# Mutating a minibinder against a Dyadobacter DUF1573 protein

The target is a DUF1573 domain-containing protein from Dyadobacter.

Target sequence: MKTNRIIFVITTLIIALGSCKQNDITKDSPMITVISPERNQDLKDITAFNVEAIIEPKNASVIRYYIRILDSEKRPVFEKKVDCNCIGEKRVNVKQAIEYDVNQSTDLLLRLSATLDDRTIIEEEVPFKMIDTHI

Starting binder: DLMEFVILNLMILFVPKKERKKILKKIRKIQKKMIKEVKENIKELEKMRKRLGPGRFSSQNEKNLMRARMMLILLGIHTYQTIQMLKEQ

This is the structural model for those sequences.
Amino acid sequence: MKTNRIIFVITTLIIALGSCKQNDITKDSPMITVISPERNQDLKDITAFNVEAIIEPKNASVIRYYIRILDSEKRPVFEKKVDCNCIGEKRVNVKQAIEYDVNQSTDLLLRLSATLDDRTIIEEEVPFKMIDTHI
Amino acid sequence: DLMEFVILNLMILFVPKKERKKILKKIRKIQKKMIKEVKENIKELEKMRKRLGPGRFSSQNEKNLMRARMMLILLGIHTYQTIQMLKEQ
């Protein structure tokens, strides 16, 4: 009886801690959706492509965003910081042309972050691959 | 609602057996509401995942979906425990 009540209280505490993270996640949490490249996409024999994404800051405003593409050793092959006068914009569209020619198939990581005016930083990472079929 | 839930669950340790049934029924009501809310969040996340495809569904939302599914399992276990305690009354 008492052992079952102790387990009951422990389960309650776990639920309470987890509930702090559940509260209106889809409605109130700022998010980044990367449209291109897609996660684990193979970009075959391409020397140019676009990074396309949407930043939804919800109850804040985007003041800057930072686009990085990293190689397998986490070294940036592209980086650009964009200061954004996006006060009140509910959707910030990111479109960035990338020119990068690989001489061998390369695993890449897109890291897109946004700094909001409430000092929040949100980030999304998308792994993808550039494939060289020429040799 | 979360604060009330925690307080009611803690009260189970201290109240006399005669009062437990009323508290357990209040806990059940909150559990049903929490389960409904978690199910709605899961449905919204699953709809978004289907619309965008897994390649465009954000890594943060994949984590949110997994956390919501785990929360639903925990609420199910907690509901089972609450029902067993009600049967003992």

All structures and effects here are computed predictions, judged at the binding interface rather than measured.

## P54Y/H78N

Problem: Does P54Y/H78N do anything to predicted binding?

Solution: Yes, it weakens it. In the reference, for now the starting binder, loop residue P54 grazes target R39, while H78 in helix 3 packs against target F8, T11, T12 and I15 and hydrogen-bonds to T12. The mutant has no reliable pose, so neither mutation can be singled out.

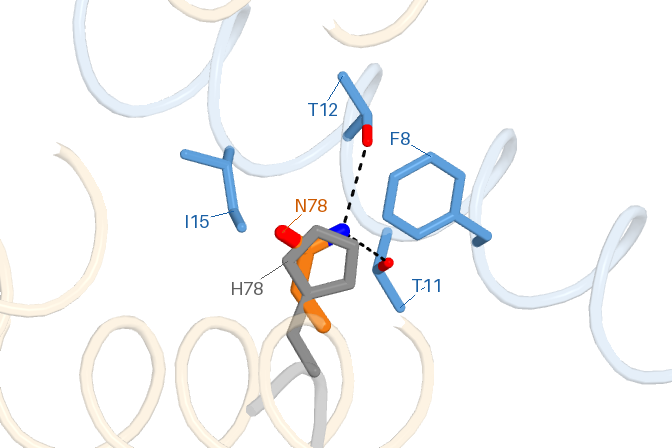
H78N beside target F8, T11, T12 and I15, with the old side chain gray, the new one orange and the target blue. Each close-up shows one of several predicted models, with close polar atoms joined by dashes; only those that persist from model to model count as bonds in the text.

## R56E/T82R

Problem: In what direction, if any, would R56E/T82R move predicted binding?

Solution: Downward. The binder's loop residue R56 hydrogen-bonds to the target's I35 backbone and salt-bridges to its E38; T82 in helix 3 only brushes target F8. The mutant cannot be placed confidently, but a glutamate facing E38 plausibly turns attraction into repulsion.

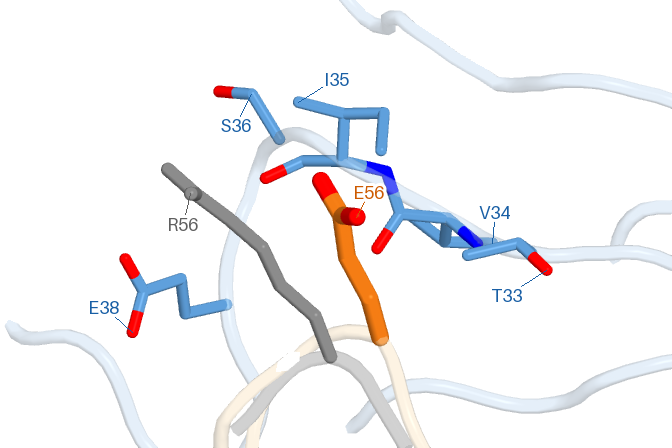
R56E, overlaid on the reference pose, near target I35 and E38.

## N9S/E37K

Problem: Any predicted binding penalty from N9S/E37K?

Solution: None; it's a bonus. In helix 1, serine keeps N9's packing on target F8 and T12 but drops its hydrogen bond to T12. In helix 2, K37 grazes target N23, where E37 had no steady partner. Binder F5, L45 and L74 gain packing, so the smaller serine may let the helices settle closer. This mutant becomes the reference.

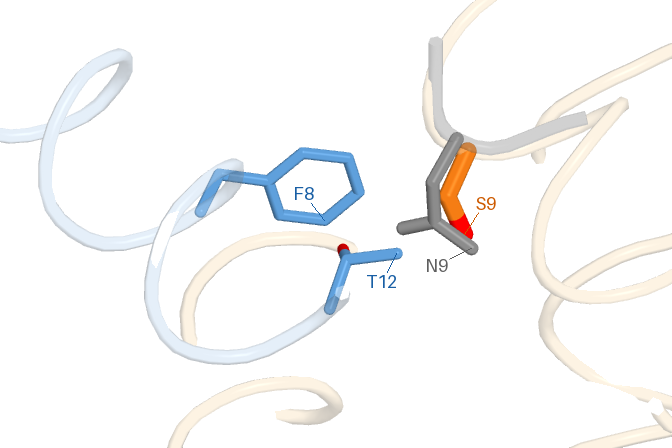
N9S beside target F8 and T12.

## S59E/H78N

Problem: Is S59E/H78N a neutral change for predicted binding?

Solution: No, it's strongly detrimental, and no dependable pose emerges. S59, in binder helix 3, hydrogen-bonds to target E124 through both backbone and side chain. Glutamate would probably repel that acid, though H78 is replaced too.

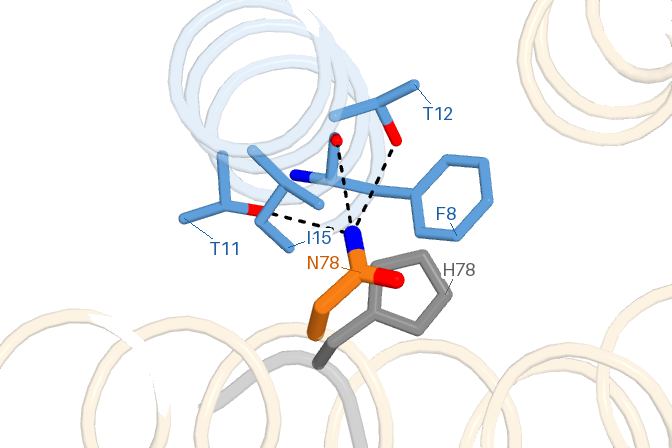
H78N among target F8, T11, T12 and I15.

## V38N/S58H

Problem: Would V38N/S58H be expected to help or hurt the interaction?

Solution: Hurt, badly. Binder position 38, in helix 2, skims target Q22 either way. In the loop, S58 hardly reaches the target, whereas H58 packs on target V34, E124 and V126 and hydrogen-bonds to the V34 backbone. Yet binder F57 loses its backbone bond to target R39, so the ring may displace the loop.

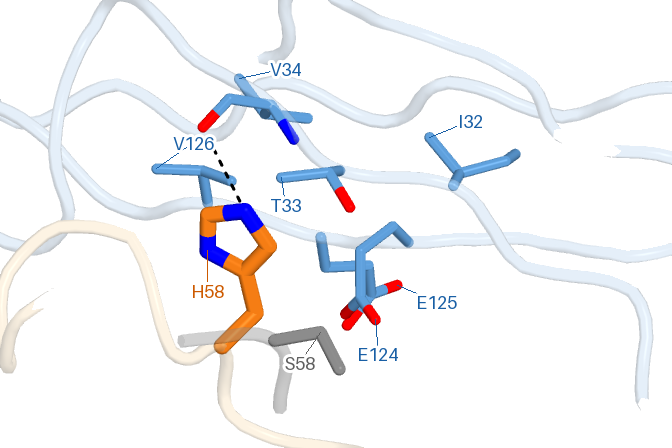
S58H near target V34, E124 and V126.

## F57W/S58I

Problem: Does F57W/S58I affect modelled binding at all?

Solution: Yes, it weakens it greatly, leaving the pose uncertain. Binder F57 holds target R39 through its backbone, and S58 lies lightly against target I32 and E124. Two larger side chains may crowd this loop.

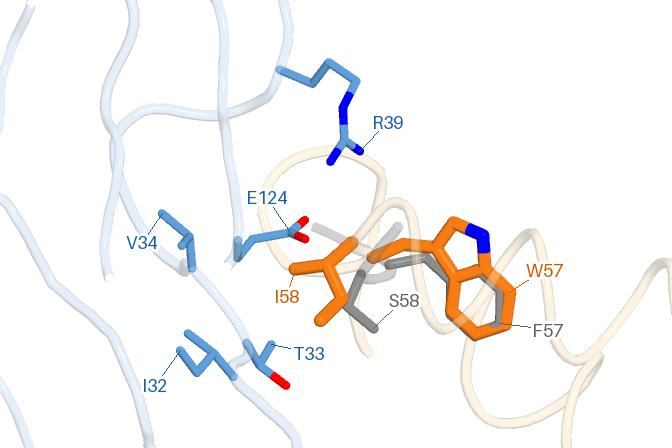
F57W/S58I, overlaid on the reference pose, near target I32, R39 and E124.

## S58I/T82R/E88D

Problem: Which way, if any, would S58I/T82R/E88D move predicted binding?

Solution: Sharply downward, with no reliable pose. All three original residues make only glancing contact, with T82 and E88 of helix 3 near target F8 and M1. The recurring loss when S58 grows suggests limited room, though it never changes alone.

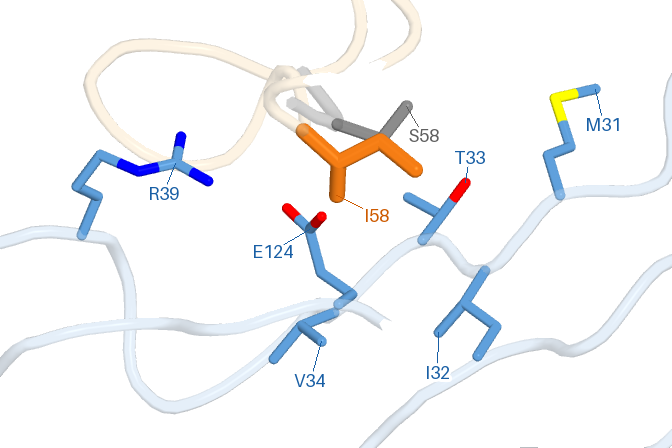
S58I, overlaid on the reference pose, near target I32, V34 and E124.

## F5Y/K37E/G55S

Problem: Does F5Y/K37E/G55S carry a predicted binding penalty?

Solution: Yes, a penalty. In helix 1, Y5 keeps F5's packing on target I15 and adds T12. Loop residue S55 keeps glycine's backbone bond to target R39 and adds a hydrogen bond to target E38. E37 gives up the light touch on target N23, and binder M71 and L74 lose some packing. These mixed changes don't explain the decline.

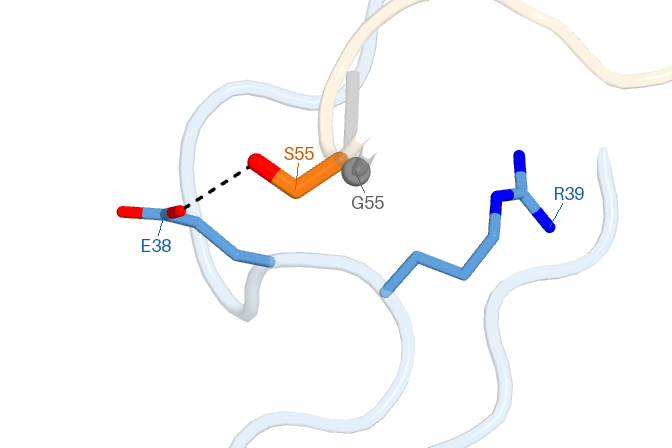
G55S beside target E38 and R39.

## F5Y/M34S/L52P

Problem: Is F5Y/M34S/L52P neutral as far as modelled binding goes?

Solution: No, it's very detrimental, and the pose is unresolved. Binder F5 rests on target I15; in helix 2, M34 skims target I15 and S19, and L52 packs on target T33. Proline lacks the amide hydrogen a helix needs, making L52P a reasonable suspect.

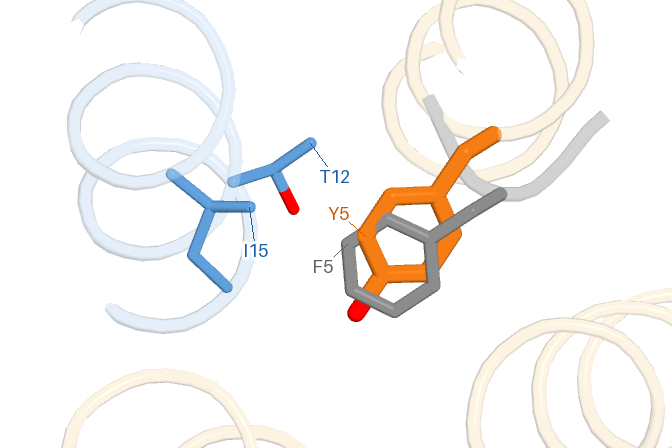
F5Y near target T12 and I15.

## I12Y/H78Y

Problem: Would I12Y/H78Y help or hurt the predicted interaction?

Solution: Hurt. In helix 1, Y12 adds target R5 to I12's packing on target F8, and Y78 keeps all of histidine's contacts. However, binder L2, S9 and L74 lose packing on target S19, F8 and T11, respectively. The larger rings may nudge the helices apart.

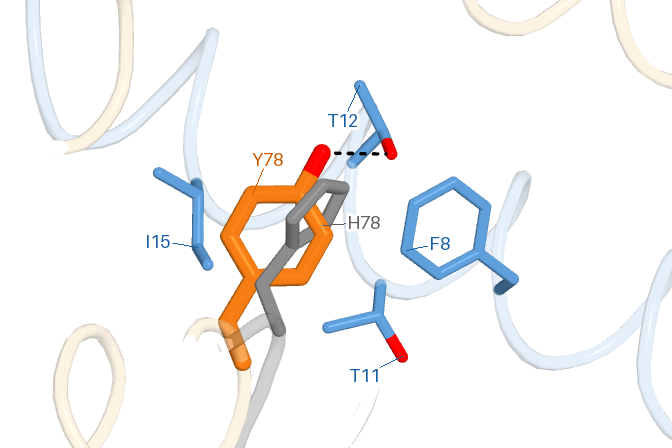
H78Y among target F8, T11, T12 and I15.

## E40K/E44D/H78N

Problem: Does E40K/E44D/H78N do anything to computed binding?

Solution: Yes, it strengthens it. In helix 2, K40 salt-bridges to target D24, where E40 had no steady contact. D44 still packs on target T26, though it sits near the like-charged D24. N78 trades histidine's packing on target T11 and T12 for added hydrogen bonds to T11 and the F8 backbone. H78N also appears in two poorer mutants, so its effect evidently cannot be read apart from its companions. This is the new reference.

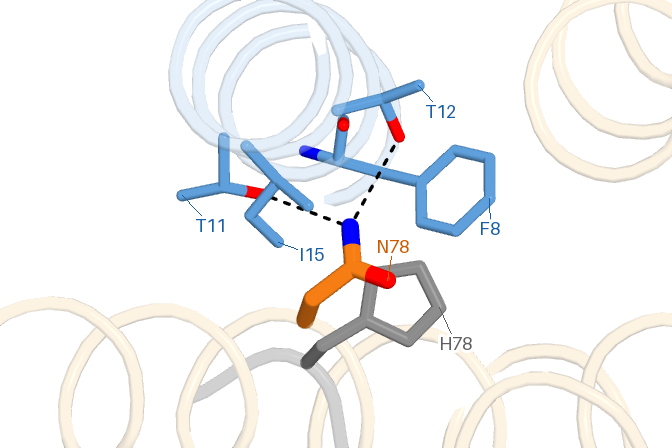
H78N facing target F8, T11, T12 and I15.

## F5M/R20M

Problem: In what direction, if any, would F5M/R20M shift predicted binding?

Solution: No direction; it stays about level, and the reference stands. M5 keeps F5's packing on target T12 but loses I15. In helix 2, M20 removes a positive charge beside target R5, while binder N78 loses two hydrogen bonds. Gains and losses may cancel.

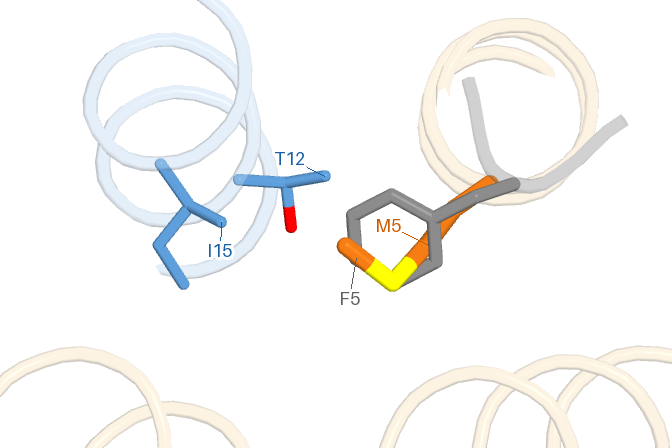
F5M beside target T12 and I15.

## D44H/M71L

Problem: Any expected binding penalty from D44H/M71L?

Solution: Yes, a penalty. H44 escapes the like charge of target D24 but leaves target T26. In helix 3, L71 stays on target I15 and swaps G18 for Q22. Binder K40's salt bridge and N41's bonds to the target's N23 and I25 backbone vanish, suggesting that helix 2 shifts.

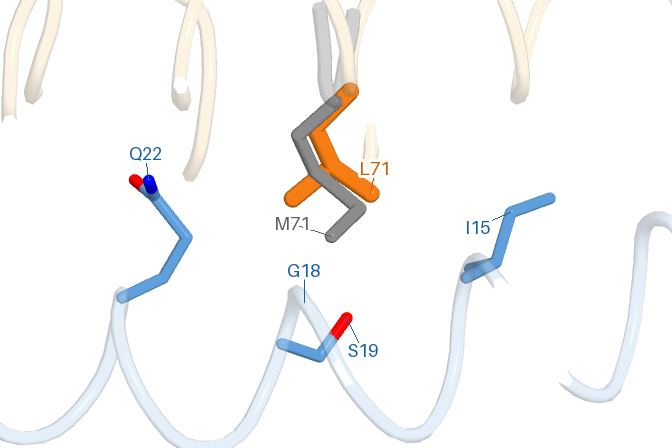
M71L near target I15, G18 and Q22.

## R20Q/V38T

Problem: Is R20Q/V38T a neutral change for predicted binding?

Solution: No, it's beneficial. Binder Q20 hydrogen-bonds to target R5, replacing a like-charge encounter, while T38 skims target Q22 as valine did. Binder I12 and L13 gain packing on R5 and S9 bonds to target T12, though N78 loses two hydrogen bonds. Since the mutant with M20 merely breaks even, a polar partner may matter beyond removing the charge. This mutant becomes the reference.

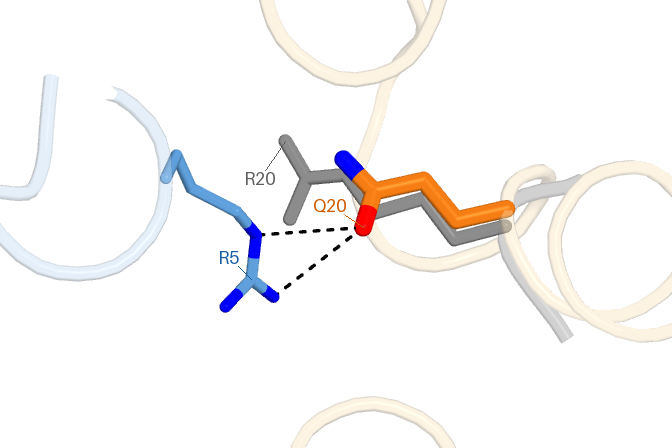
R20Q beside target R5.

## L45A/R56K/E88D

Problem: Would L45A/R56K/E88D help or hurt the modelled interaction?

Solution: Hurt, severely, with no trustworthy pose. In the reference, L45 of helix 2 packs on target I25, R56 holds target I35 and E38, and E88 salt-bridges to target R5. Every replacement is shorter, so reach may matter even when charge is preserved.

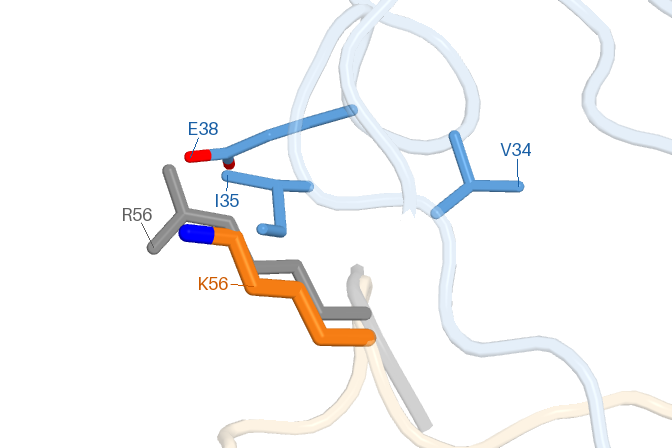
R56K near target V34, I35 and E38.

## I12L/L75D

Problem: Does I12L/L75D change predicted binding at all?

Solution: Yes, it weakens it. Binder position 12 shifts from target R5 to F8. In helix 3, L75 packs on target I15, which D75 scarcely reaches. A carboxylate is probably a poor neighbour for that hydrophobic side chain.

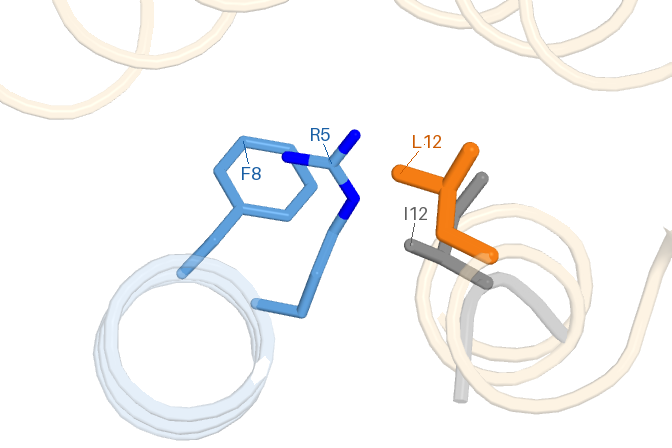
I12L beside target R5 and F8.

## K37N/L75M/T82I

Problem: Which way, if any, would K37N/L75M/T82I move computed binding?

Solution: Steeply downward. Binder position 37 moves its faint contact from target Q22 to N23, M75 stays on target I15, and I82 packs on target F8, which threonine only brushed. Binder L2, F5 and S9 each lose a contact, hinting that helix 1 loosens, but the size of the drop is unexplained.

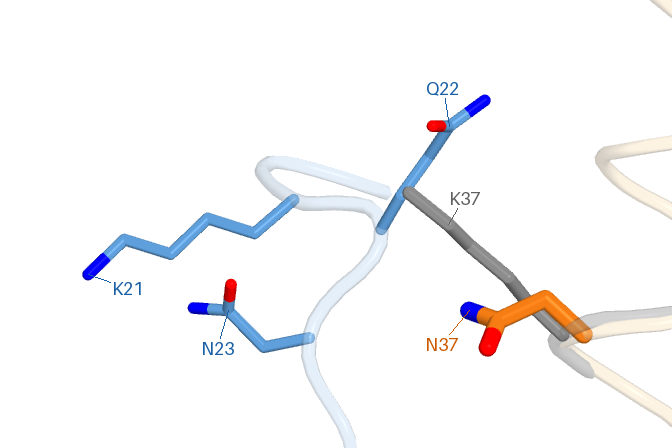
K37N near target K21, Q22 and N23.

## L13I/N78H

Problem: Any predicted binding penalty from L13I/N78H?

Solution: Yes, a penalty. In helix 1, L13 covers target R5, I6 and V9, but I13 reaches only V9, perhaps because it branches nearer the backbone. H78 keeps asparagine's contacts and adds packing on target T12, while binder L2, F5 and S9 lose contacts. The reference stands.

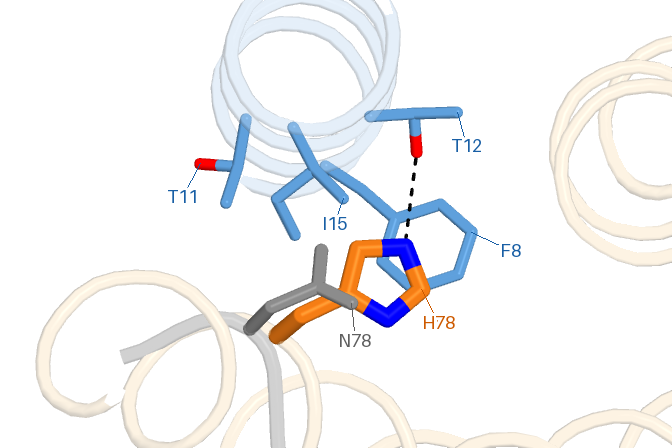
N78H among target F8, T11, T12 and I15.

## What this target wants

The best design carries N9S/R20Q/E37K/V38T/E40K/E44D/H78N. It has a confidently modelled interface and is predicted to bind far better than the starting binder.

Final binder: DLMEFVILSLMILFVPKKEQKKILKKIRKIQKKMIKKTKKNIKDLEKMRKRLGPGRFSSQNEKNLMRARMMLILLGINTYQTIQMLKEQ

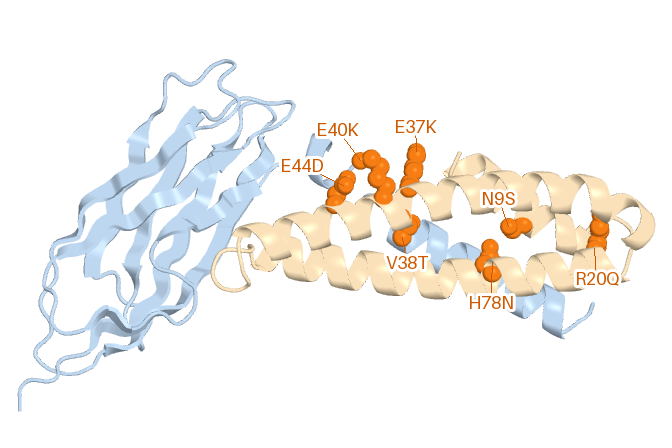
The final complex, with the target pale blue, the binder pale orange and the mutated side chains as orange spheres.

Mutations always come in groups here, so individual preferences are inferences. Along the target's first helix, the predictions favor hydrophobic packing from binder L2, F5, I12, L13, M71, L74 and L75, with compact polar S9 and N78 bonding to target T12. Target R5 suits a neutral hydrogen-bond partner at binder position 20 and a glutamate at 88.

In binder helix 2, they favor K40 opposite target D24, N41 bonding to the adjacent backbone, and L45 and L52 against target I25 and T33. Beyond it, they favor keeping the G55 and F57 backbone bonds to target R39, arginine at 56 for target E38, and small serines at 58 and 59 near target E124.

They disfavor acids facing target E38, E124 or I15, extra bulk in the binder's loop, proline at 52 and shortened salt-bridging side chains. A new local contact is no guarantee of predicted gain, especially when contacts elsewhere give way.